# Designing a minibinder against an actinomycete STAS domain-containing protein

The target was a STAS domain-containing protein from Actinomycetes.

Target sequence: MSHSSSPQSQSQSQHQPVVRPEDVLPEGIDSTAINGLTVRKGSVAAFVANALRLDDLTEGTPEHADVVTQMRELAPVLRTIGLLDVFLPRSPAVERILAEAA

Starting binder sequence: MSEEERERYRRKLRRFIERLRIVARALIAERGGPPGDSSDPAVLAFVIDTAYAALNSDAFPIPDEYRAIMMDYLERYRRANAQ

Here is the predicted structure of the unmutated complex.
């Protein structure tokens, strides 16, 4: 309701679909390298948030592309911790992104 | 679900938790702190937060029986490592 009446200027882009690990964790040093891969504390939470947003975005739009790019950046982390050993991917899109060669 | 299937899943969980602990210890080392172990509050927090980020979302579903096993495992892990 109130959002539909507001102008969608670029100054309001903070709630755009891309979620980074630092957006979901408050502070501190949040990254490290494991086997040459940068790992961030909020990587799983960020991937989750992006994966859920992806279903609401239209393929071919810039927003969809940005979310996919962020998920691809996070995917090696999820593969390194072995998330899919104990969980299933929500959709073929999520499965595809996680299965892509690094 | 058979007892064998439950035990296999528990082994997968143990391995998954071990990987999370390795990542958590690496993050602690980046802060310049001592090497963490399973009782380190920072290690515990990372393991719990990461597992629940997936567990509490529809992005990574699991069958209900496996969910119950994971929640029980994580609660036992939390109790065993809480200070």
């Amino acid at each position: 309701m109130s959002h539909s009446s507001s102008p969608q200027s670029q100054s309001q882009s903070q709630h755009q679909p891309v979620v980074r690990p630092e957006d979901v964790l408050p502070e501190g040093i949040d990254s490290t390298a494991i086997n040459g891969l940068t790992v961030r504390k909020g990587s799983v939470a960020a991937f989750v948030a992006n994966a859920l947003r992806l279903d609401d975005l239209t393929e071919g739009t810039p927003e969809h592309a940005d979310v996919v790019t962020q998920m691809r950046e996070l995917a090696p982390v999820l593969r390194t911790i072995g998330l899919l050993d104990v969980f299933l991917p929500r959709s073929p899109a999520v499965e595809r992104i996680l299965a892509e060669a690094a | 679900m058979s007892e064998e299937e439950r035990e296999r899943y528990r082994r997968k969980l143990r391995r998954f938790i071990e990987r999370l602990r390795i990542v958590a210890r690496a993050l602690i080392a980046e802060r310049g702190g001592p090497p963490g172990d399973s009782s380190d509050p920072a290690v515990l927090a990372f393991v719990i937060d990461t597992a629940y980020a997936a567990l509490n979302s529809d992005a990574f579903p699991i069958p209900d029986e496996y969910r119950a096993i994971m929640m029980d495992y994580l609660e036992r892990y939390r109790r065993a490592n809480a200070q």

No binder described here was made or assayed; all structures and effects on binding are computed predictions.

## The loop after helix 2

The first round tried the swap F60Y, which greatly weakened the predicted association with the target. In the starting binder, Phe60 reached from a loop into a hydrophobic pocket formed by the target's Phe47, Val48, Leu78, Leu83, Leu84, Phe87, Val94 and Leu98. With tyrosine, the binder could not be placed reliably, so there were no new contacts to compare. A buried hydroxyl gives up its hydrogen bonds to water, and these nonpolar side chains probably offered nothing in return.

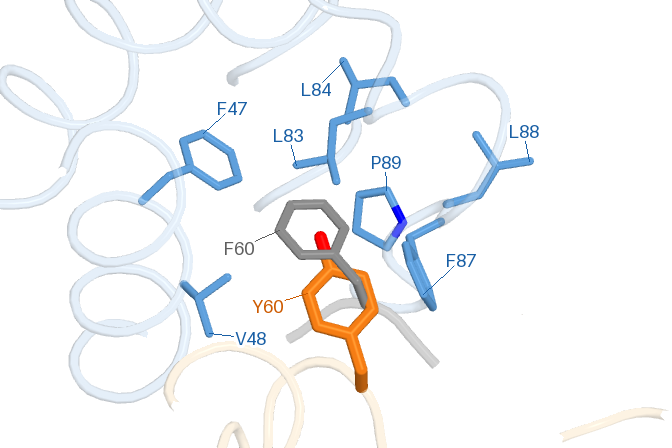
The F60Y swap near target Phe47, Leu83 and Phe87, with the old side chain in gray, the new one in orange and target residues in blue. The close-ups each come from a single predicted structure, whose polar contacts are dashed; the text follows the consensus of the predictions, so the two can differ.

According to the prediction, F60T made the binder far worse at holding the target. Again, no trustworthy model of the complex emerged. Threonine is short and also carries a hydroxyl, so it presumably brought polarity to the pocket while leaving much of it empty. The starting design remained the parent sequence, the best so far and the basis for the next swap.

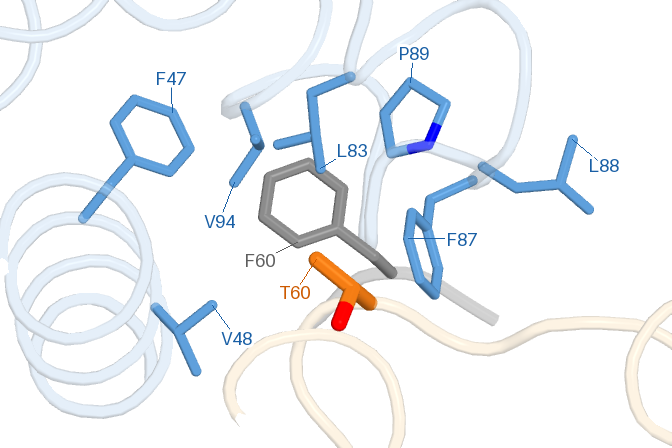
The F60T swap, shown with target Phe47, Val48, Leu83 and Phe87.

## Helices 1 and 3

The K12N mutation left predicted affinity about the same. Lys12, on the binder's helix 1, only grazed the target's Asp85 and Val86, as did asparagine. A lysine near an aspartate can suggest a salt bridge, but none was modelled, and the charge appeared to contribute little. The swap was not kept.

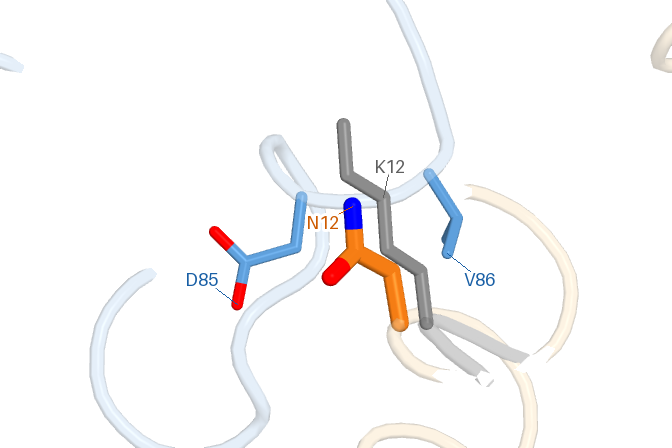
The K12N swap beside target Asp85 and Val86.

Relative to the parent sequence, M70I weakened the computed association and was dropped. Both methionine and isoleucine lay against the target's Val86 and Phe87 from helix 3. Elsewhere, binder Lys12 gained contact with target Asp85 and binder Phe60 with target Pro89, but binder Pro61 lost its packing and backbone hydrogen bond with target Leu88. Isoleucine branches close to the backbone and is less adaptable than methionine, so it may have nudged the neighboring loop out of position.

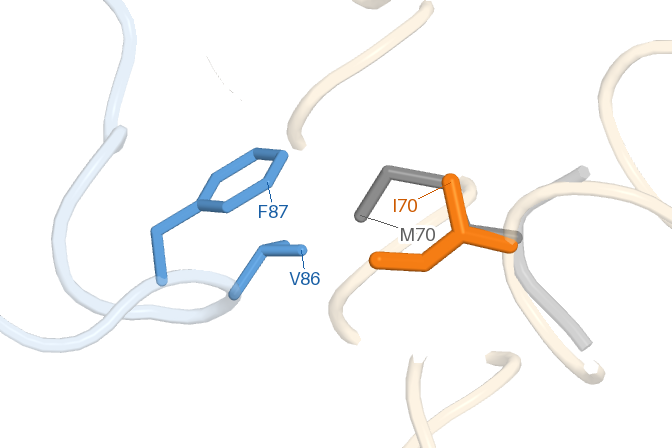
The M70I swap next to target Val86 and Phe87.

L27M was predicted to make the binder better at holding the target. Leu27, on helix 1, had rested on the target's Asp30, Ser31, Thr32 and Lys41. Methionine kept these partners and also reached Val39 and Arg40 on a target strand. Its longer, flexible, uncharged side chain probably suited a surface where polar and nonpolar groups mingle. In the binder's loop, Phe60 picked up target Pro89, while Pro61 lost packing against target Leu88. The Met27 variant became the parent sequence.

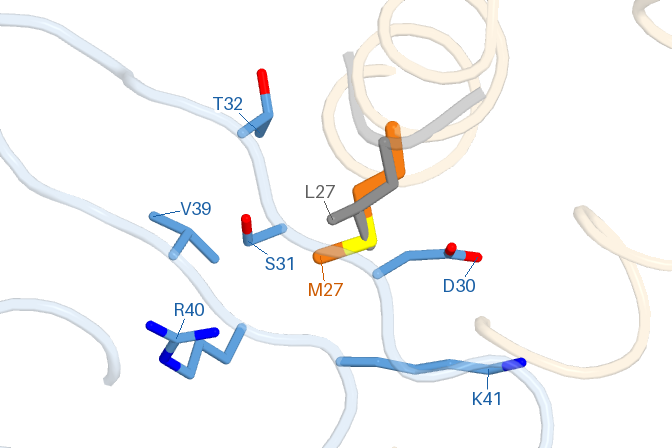
The L27M swap among target Asp30, Ser31, Thr32, Val39, Arg40 and Lys41.

## Helix 2 and the adjoining loop

The L55Y mutation boosted predicted affinity for the target. Leucine and tyrosine at this helix 2 position both touched the target's Phe87, so the contacts alone did not explain the gain. An aromatic ring may simply have offered Phe87 a broader surface. Tyr55 was carried forward alongside Met27.

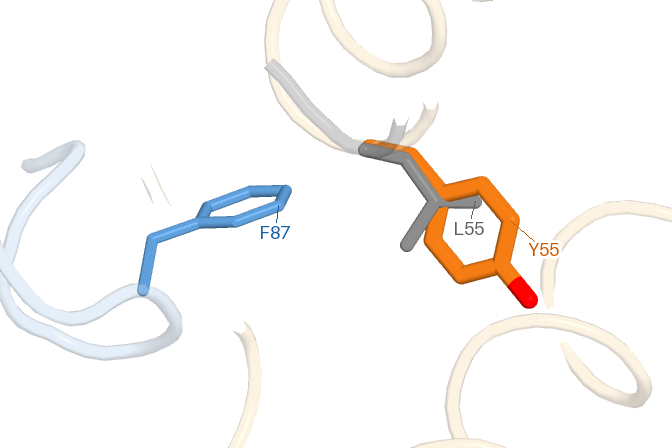
The L55Y swap beside target Phe87.

Compared with this new parent sequence, P61Q strengthened the modelled association. The binder's Pro61 had packed against the target's Leu88 and Arg90, with a backbone hydrogen bond to Leu88. Glutamine preserved all of this and added a hydrogen bond to the backbone of target Pro89. Proline has no hydrogen bond donor, so the amide of glutamine plausibly made better use of the target's loop.

The surroundings adjusted too. The binder's Ala54 met target Leu83, and the backbone of its Phe60 bonded to target Arg90. Binder Arg19 lost a hydrogen bond to target Ile81, while binder Ala53 and Phe60 lost touch with target Ala45 and Leu84, respectively. Gln61 joined the parent sequence.

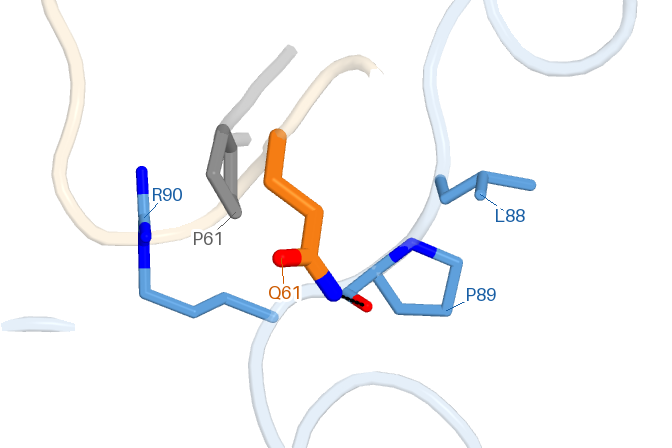
The P61Q swap along target Leu88, Pro89 and Arg90.

The next round returned to F60Y, which in this background was predicted to make the binder much worse at holding the target. This time the contacts could be compared. Tyrosine kept the target's Phe47, Leu83 and Phe87, but exchanged Val48 and Leu78 for Leu84, Pro89 and Leu98, and the backbone hydrogen bond to Arg90 disappeared. The binder also lost the Ala54 contact with target Leu83 and the Gln61 bond to target Pro89. The hydroxyl seemed to reposition the ring at the expense of its neighbors, and Phe60 stayed.

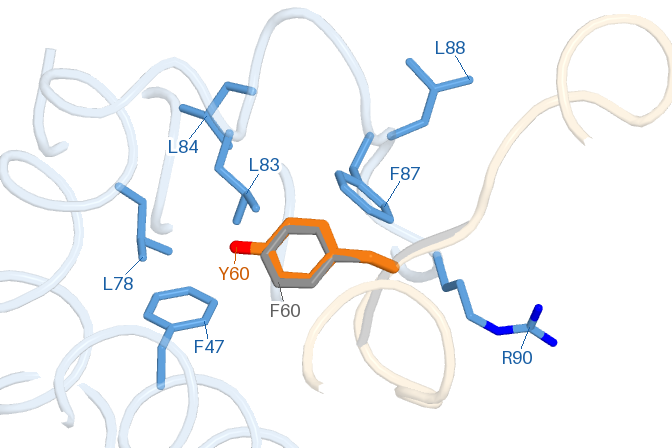
The F60Y swap in the Gln61 background, with target Phe47, Leu78, Leu83, Phe87 and Arg90.

## The two ends of helix 1

The Y9V mutation compromised predicted affinity and was set aside. The binder's Tyr9 had both packed against target Val86 and hydrogen-bonded to its backbone. Valine made no lasting contact, and binder Met70 lost Val86 as well. Valine was probably too short to span the gap, and it had no hydroxyl for the bond. Unlike the pocket around position 60, this site gave a tyrosine hydroxyl a partner.

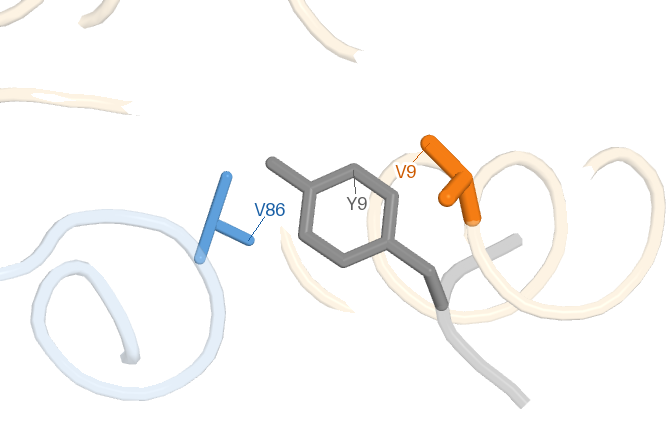
The Y9V swap near target Val86.

Relative to the parent sequence, E30K did not appreciably alter the predicted association. The binder's Glu30 had leaned on target Thr32, whereas lysine hydrogen-bonded to target Ser31; binder Ala53 also regained target Ala45. One modest contact apparently replaced another, and tolerance of a charge reversal suggested that charge mattered little here. Glu30 was retained.

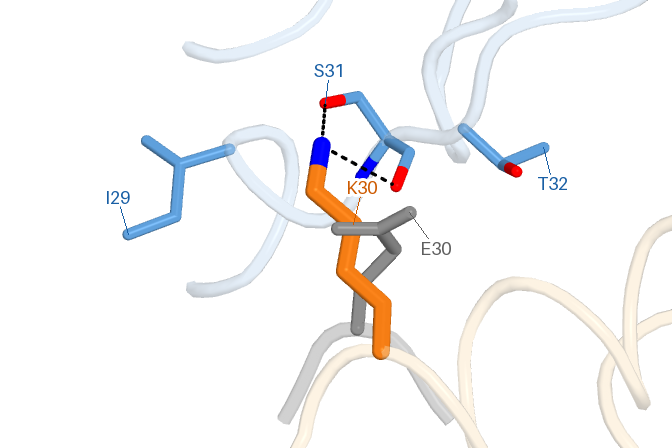
The E30K swap beside target Ile29, Ser31 and Thr32.

## Around the target's Phe87

In the prediction, I62L left the binder no better or worse at holding the target. Either residue packed from the binder's loop onto target Phe87. The two are hydrophobic isomers, and this site seemed indifferent to where the side chain branched. The parent sequence kept isoleucine.

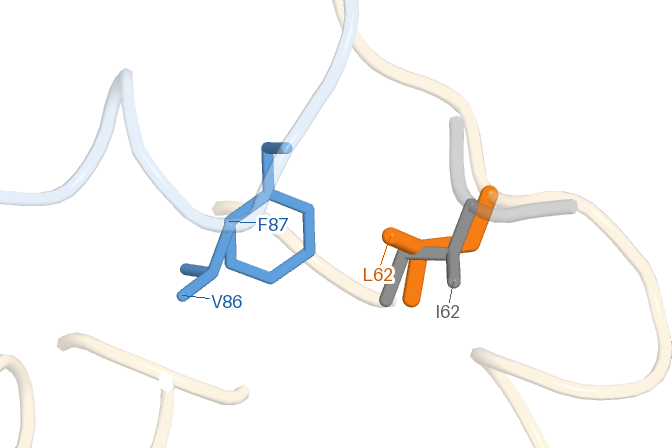
The I62L swap next to target Val86 and Phe87.

The F60Q mutation severely compromised computed affinity and was discarded. Glutamine touched only the target's Phe87 and Leu88, giving up Phe47, Val48, Leu78, Leu83 and the backbone bond to Arg90. Binder Ala59 gained target Leu52, but binder Ala54 and Ile62 lost target Leu83 and Phe87, respectively. Tyrosine, threonine and glutamine differ in size, yet each brought a polar group to position 60, which supported the inference that the pocket favored a wholly nonpolar occupant.

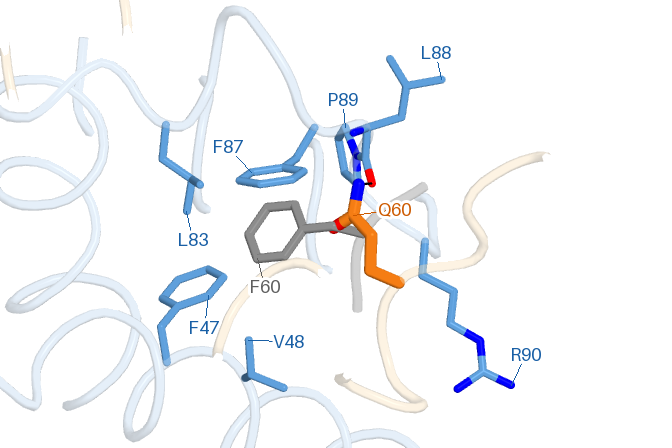
The F60Q swap, shown with target Phe47, Val48, Leu83, Phe87 and Leu88.

Against the same parent sequence, A54L sharply weakened the predicted association. Ala54, on helix 2, had fitted against the target's Leu83 and Phe87, and leucine additionally reached Val44. However, the binder's Phe60 left target Leu78 for Pro89, Val94 and Leu98, its Tyr55 lost target Phe87, and its Gln61 lost the bond to target Pro89. The extra bulk probably acted as a wedge in a closely packed region, so a new hydrophobic contact came at the cost of the overall fit. Alanine stayed.

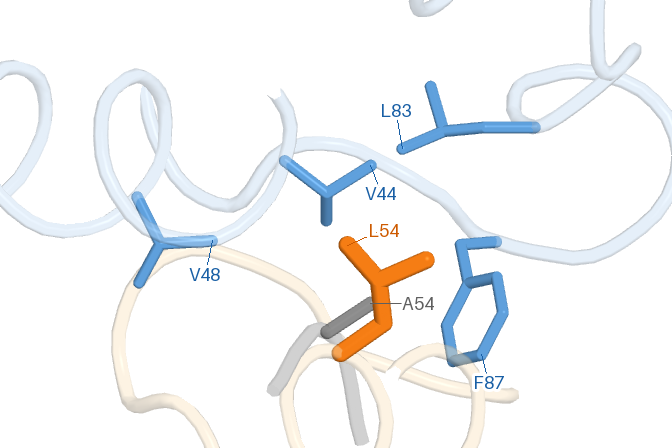
The A54L swap among target Val44, Val48, Leu83 and Phe87.

## Helix 1 against the target's strands

M27E was predicted to make the binder far worse at holding the target, and was not adopted. Of methionine's partners on the target, glutamate kept only Asp30, bringing negative charges together. Binder Ala26 and Glu30 both lost target Thr32, although binder Val23 gained target Val39. Repulsion and lost packing probably both contributed. The nearby Arg40 and Lys41 of the target might have looked attractive for an acid, but no salt bridge formed.

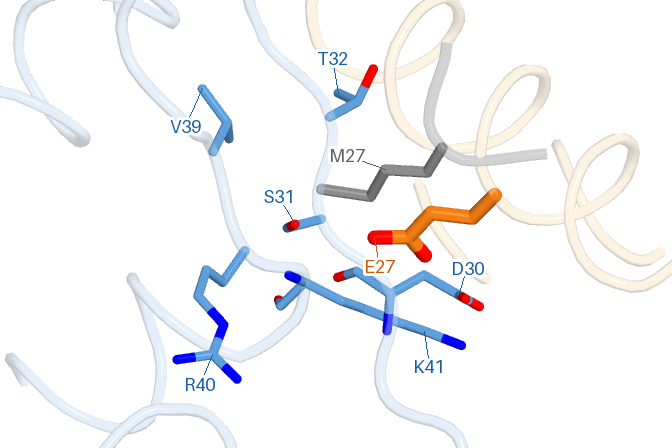
The M27E swap, shown with target Asp30, Thr32, Val39, Arg40 and Lys41.

The A26V mutation reduced predicted affinity, so the parent sequence stood. The binder's Ala26 had sat against target Thr32, whereas valine found no consistent partner. The contacts did not reveal why a larger residue should touch less. Valine's branched side chain may have hindered a close approach, and it is also less comfortable in a helix than alanine.

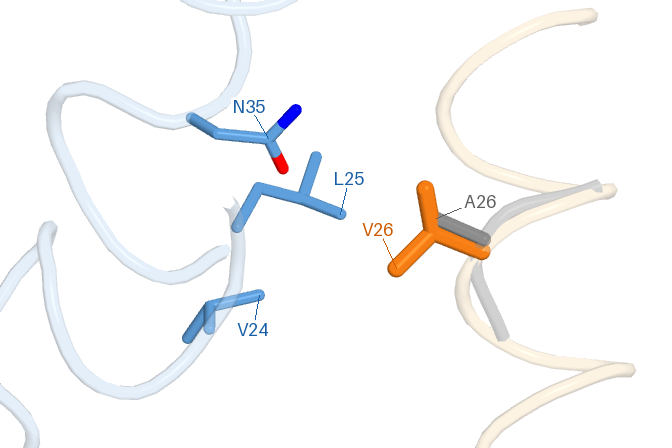
The A26V swap, with the old binder laid onto the new pose and target Val24, Leu25 and Asn35 drawn.

## The loop beside the target's Val48

Relative to the parent sequence, A59G weakened the modelled association and was not carried forward. Glycine preserved the backbone hydrogen bond to target Arg90 but lost alanine's packing against target Val48. Binder Ala53 regained target Ala45, which evidently did not compensate. Removing the methyl group probably cost both a small hydrophobic contact and some rigidity next to the binder's Phe60.

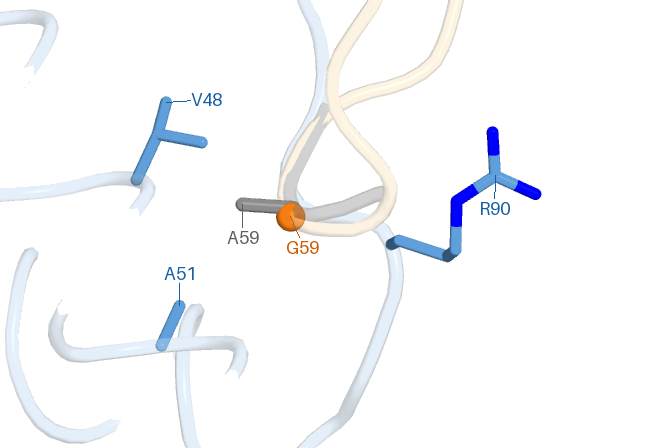
The A59G swap near target Val48, Ala51 and Arg90.

## What the target wanted from a binder

The best design combined L27M, L55Y and P61Q. It was predicted to bind far better than the starting design, and its interface was modelled with confidence.

Final binder sequence: MSEEERERYRRKLRRFIERLRIVARAMIAERGGPPGDSSDPAVLAFVIDTAYAAYNSDAFQIPDEYRAIMMDYLERYRRANAQ

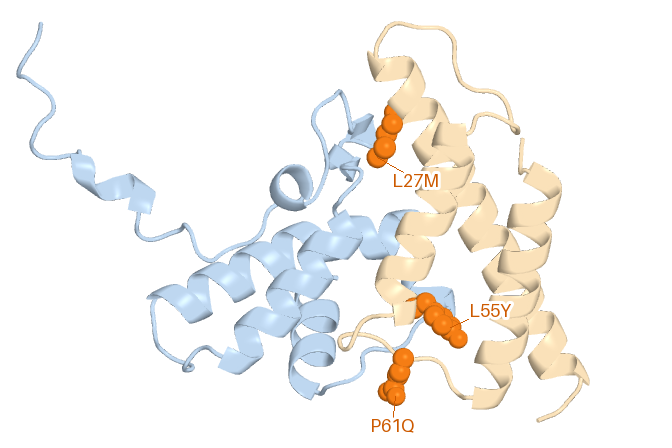
The whole final complex, with the target in pale blue, the binder in pale orange and the side chains that differ from the start as orange spheres.

Above all, the predictions favored phenylalanine at binder position 60, filling the pocket lined by the target's Phe47, Val48, Leu78, Leu83 and Phe87. Around it, they favored alanine at 54 and 59, tyrosine at 55, isoleucine or leucine at 62, and methionine at 70. The binder's loop hydrogen-bonded to the target's stretch from Leu88 to Arg90, where glutamine at 61 added a bond to Pro89.

On helix 1, the models preferred tyrosine at 9 to reach target Val86, alanine at 26 beside target Thr32, and flexible, uncharged methionine at 27 across the target's strands. The binder's Leu13, Phe16, Arg19 and Leu20 also packed against the target's Ile81 to Phe87 region, but were never varied. Positions 12 and 30 tolerated the polar swaps tried.

The predictions argued against polar groups at binder position 60, extra bulk at 54, a negative charge at 27, branching next to the backbone at 26 or 70, and shorter side chains at 9 or 59.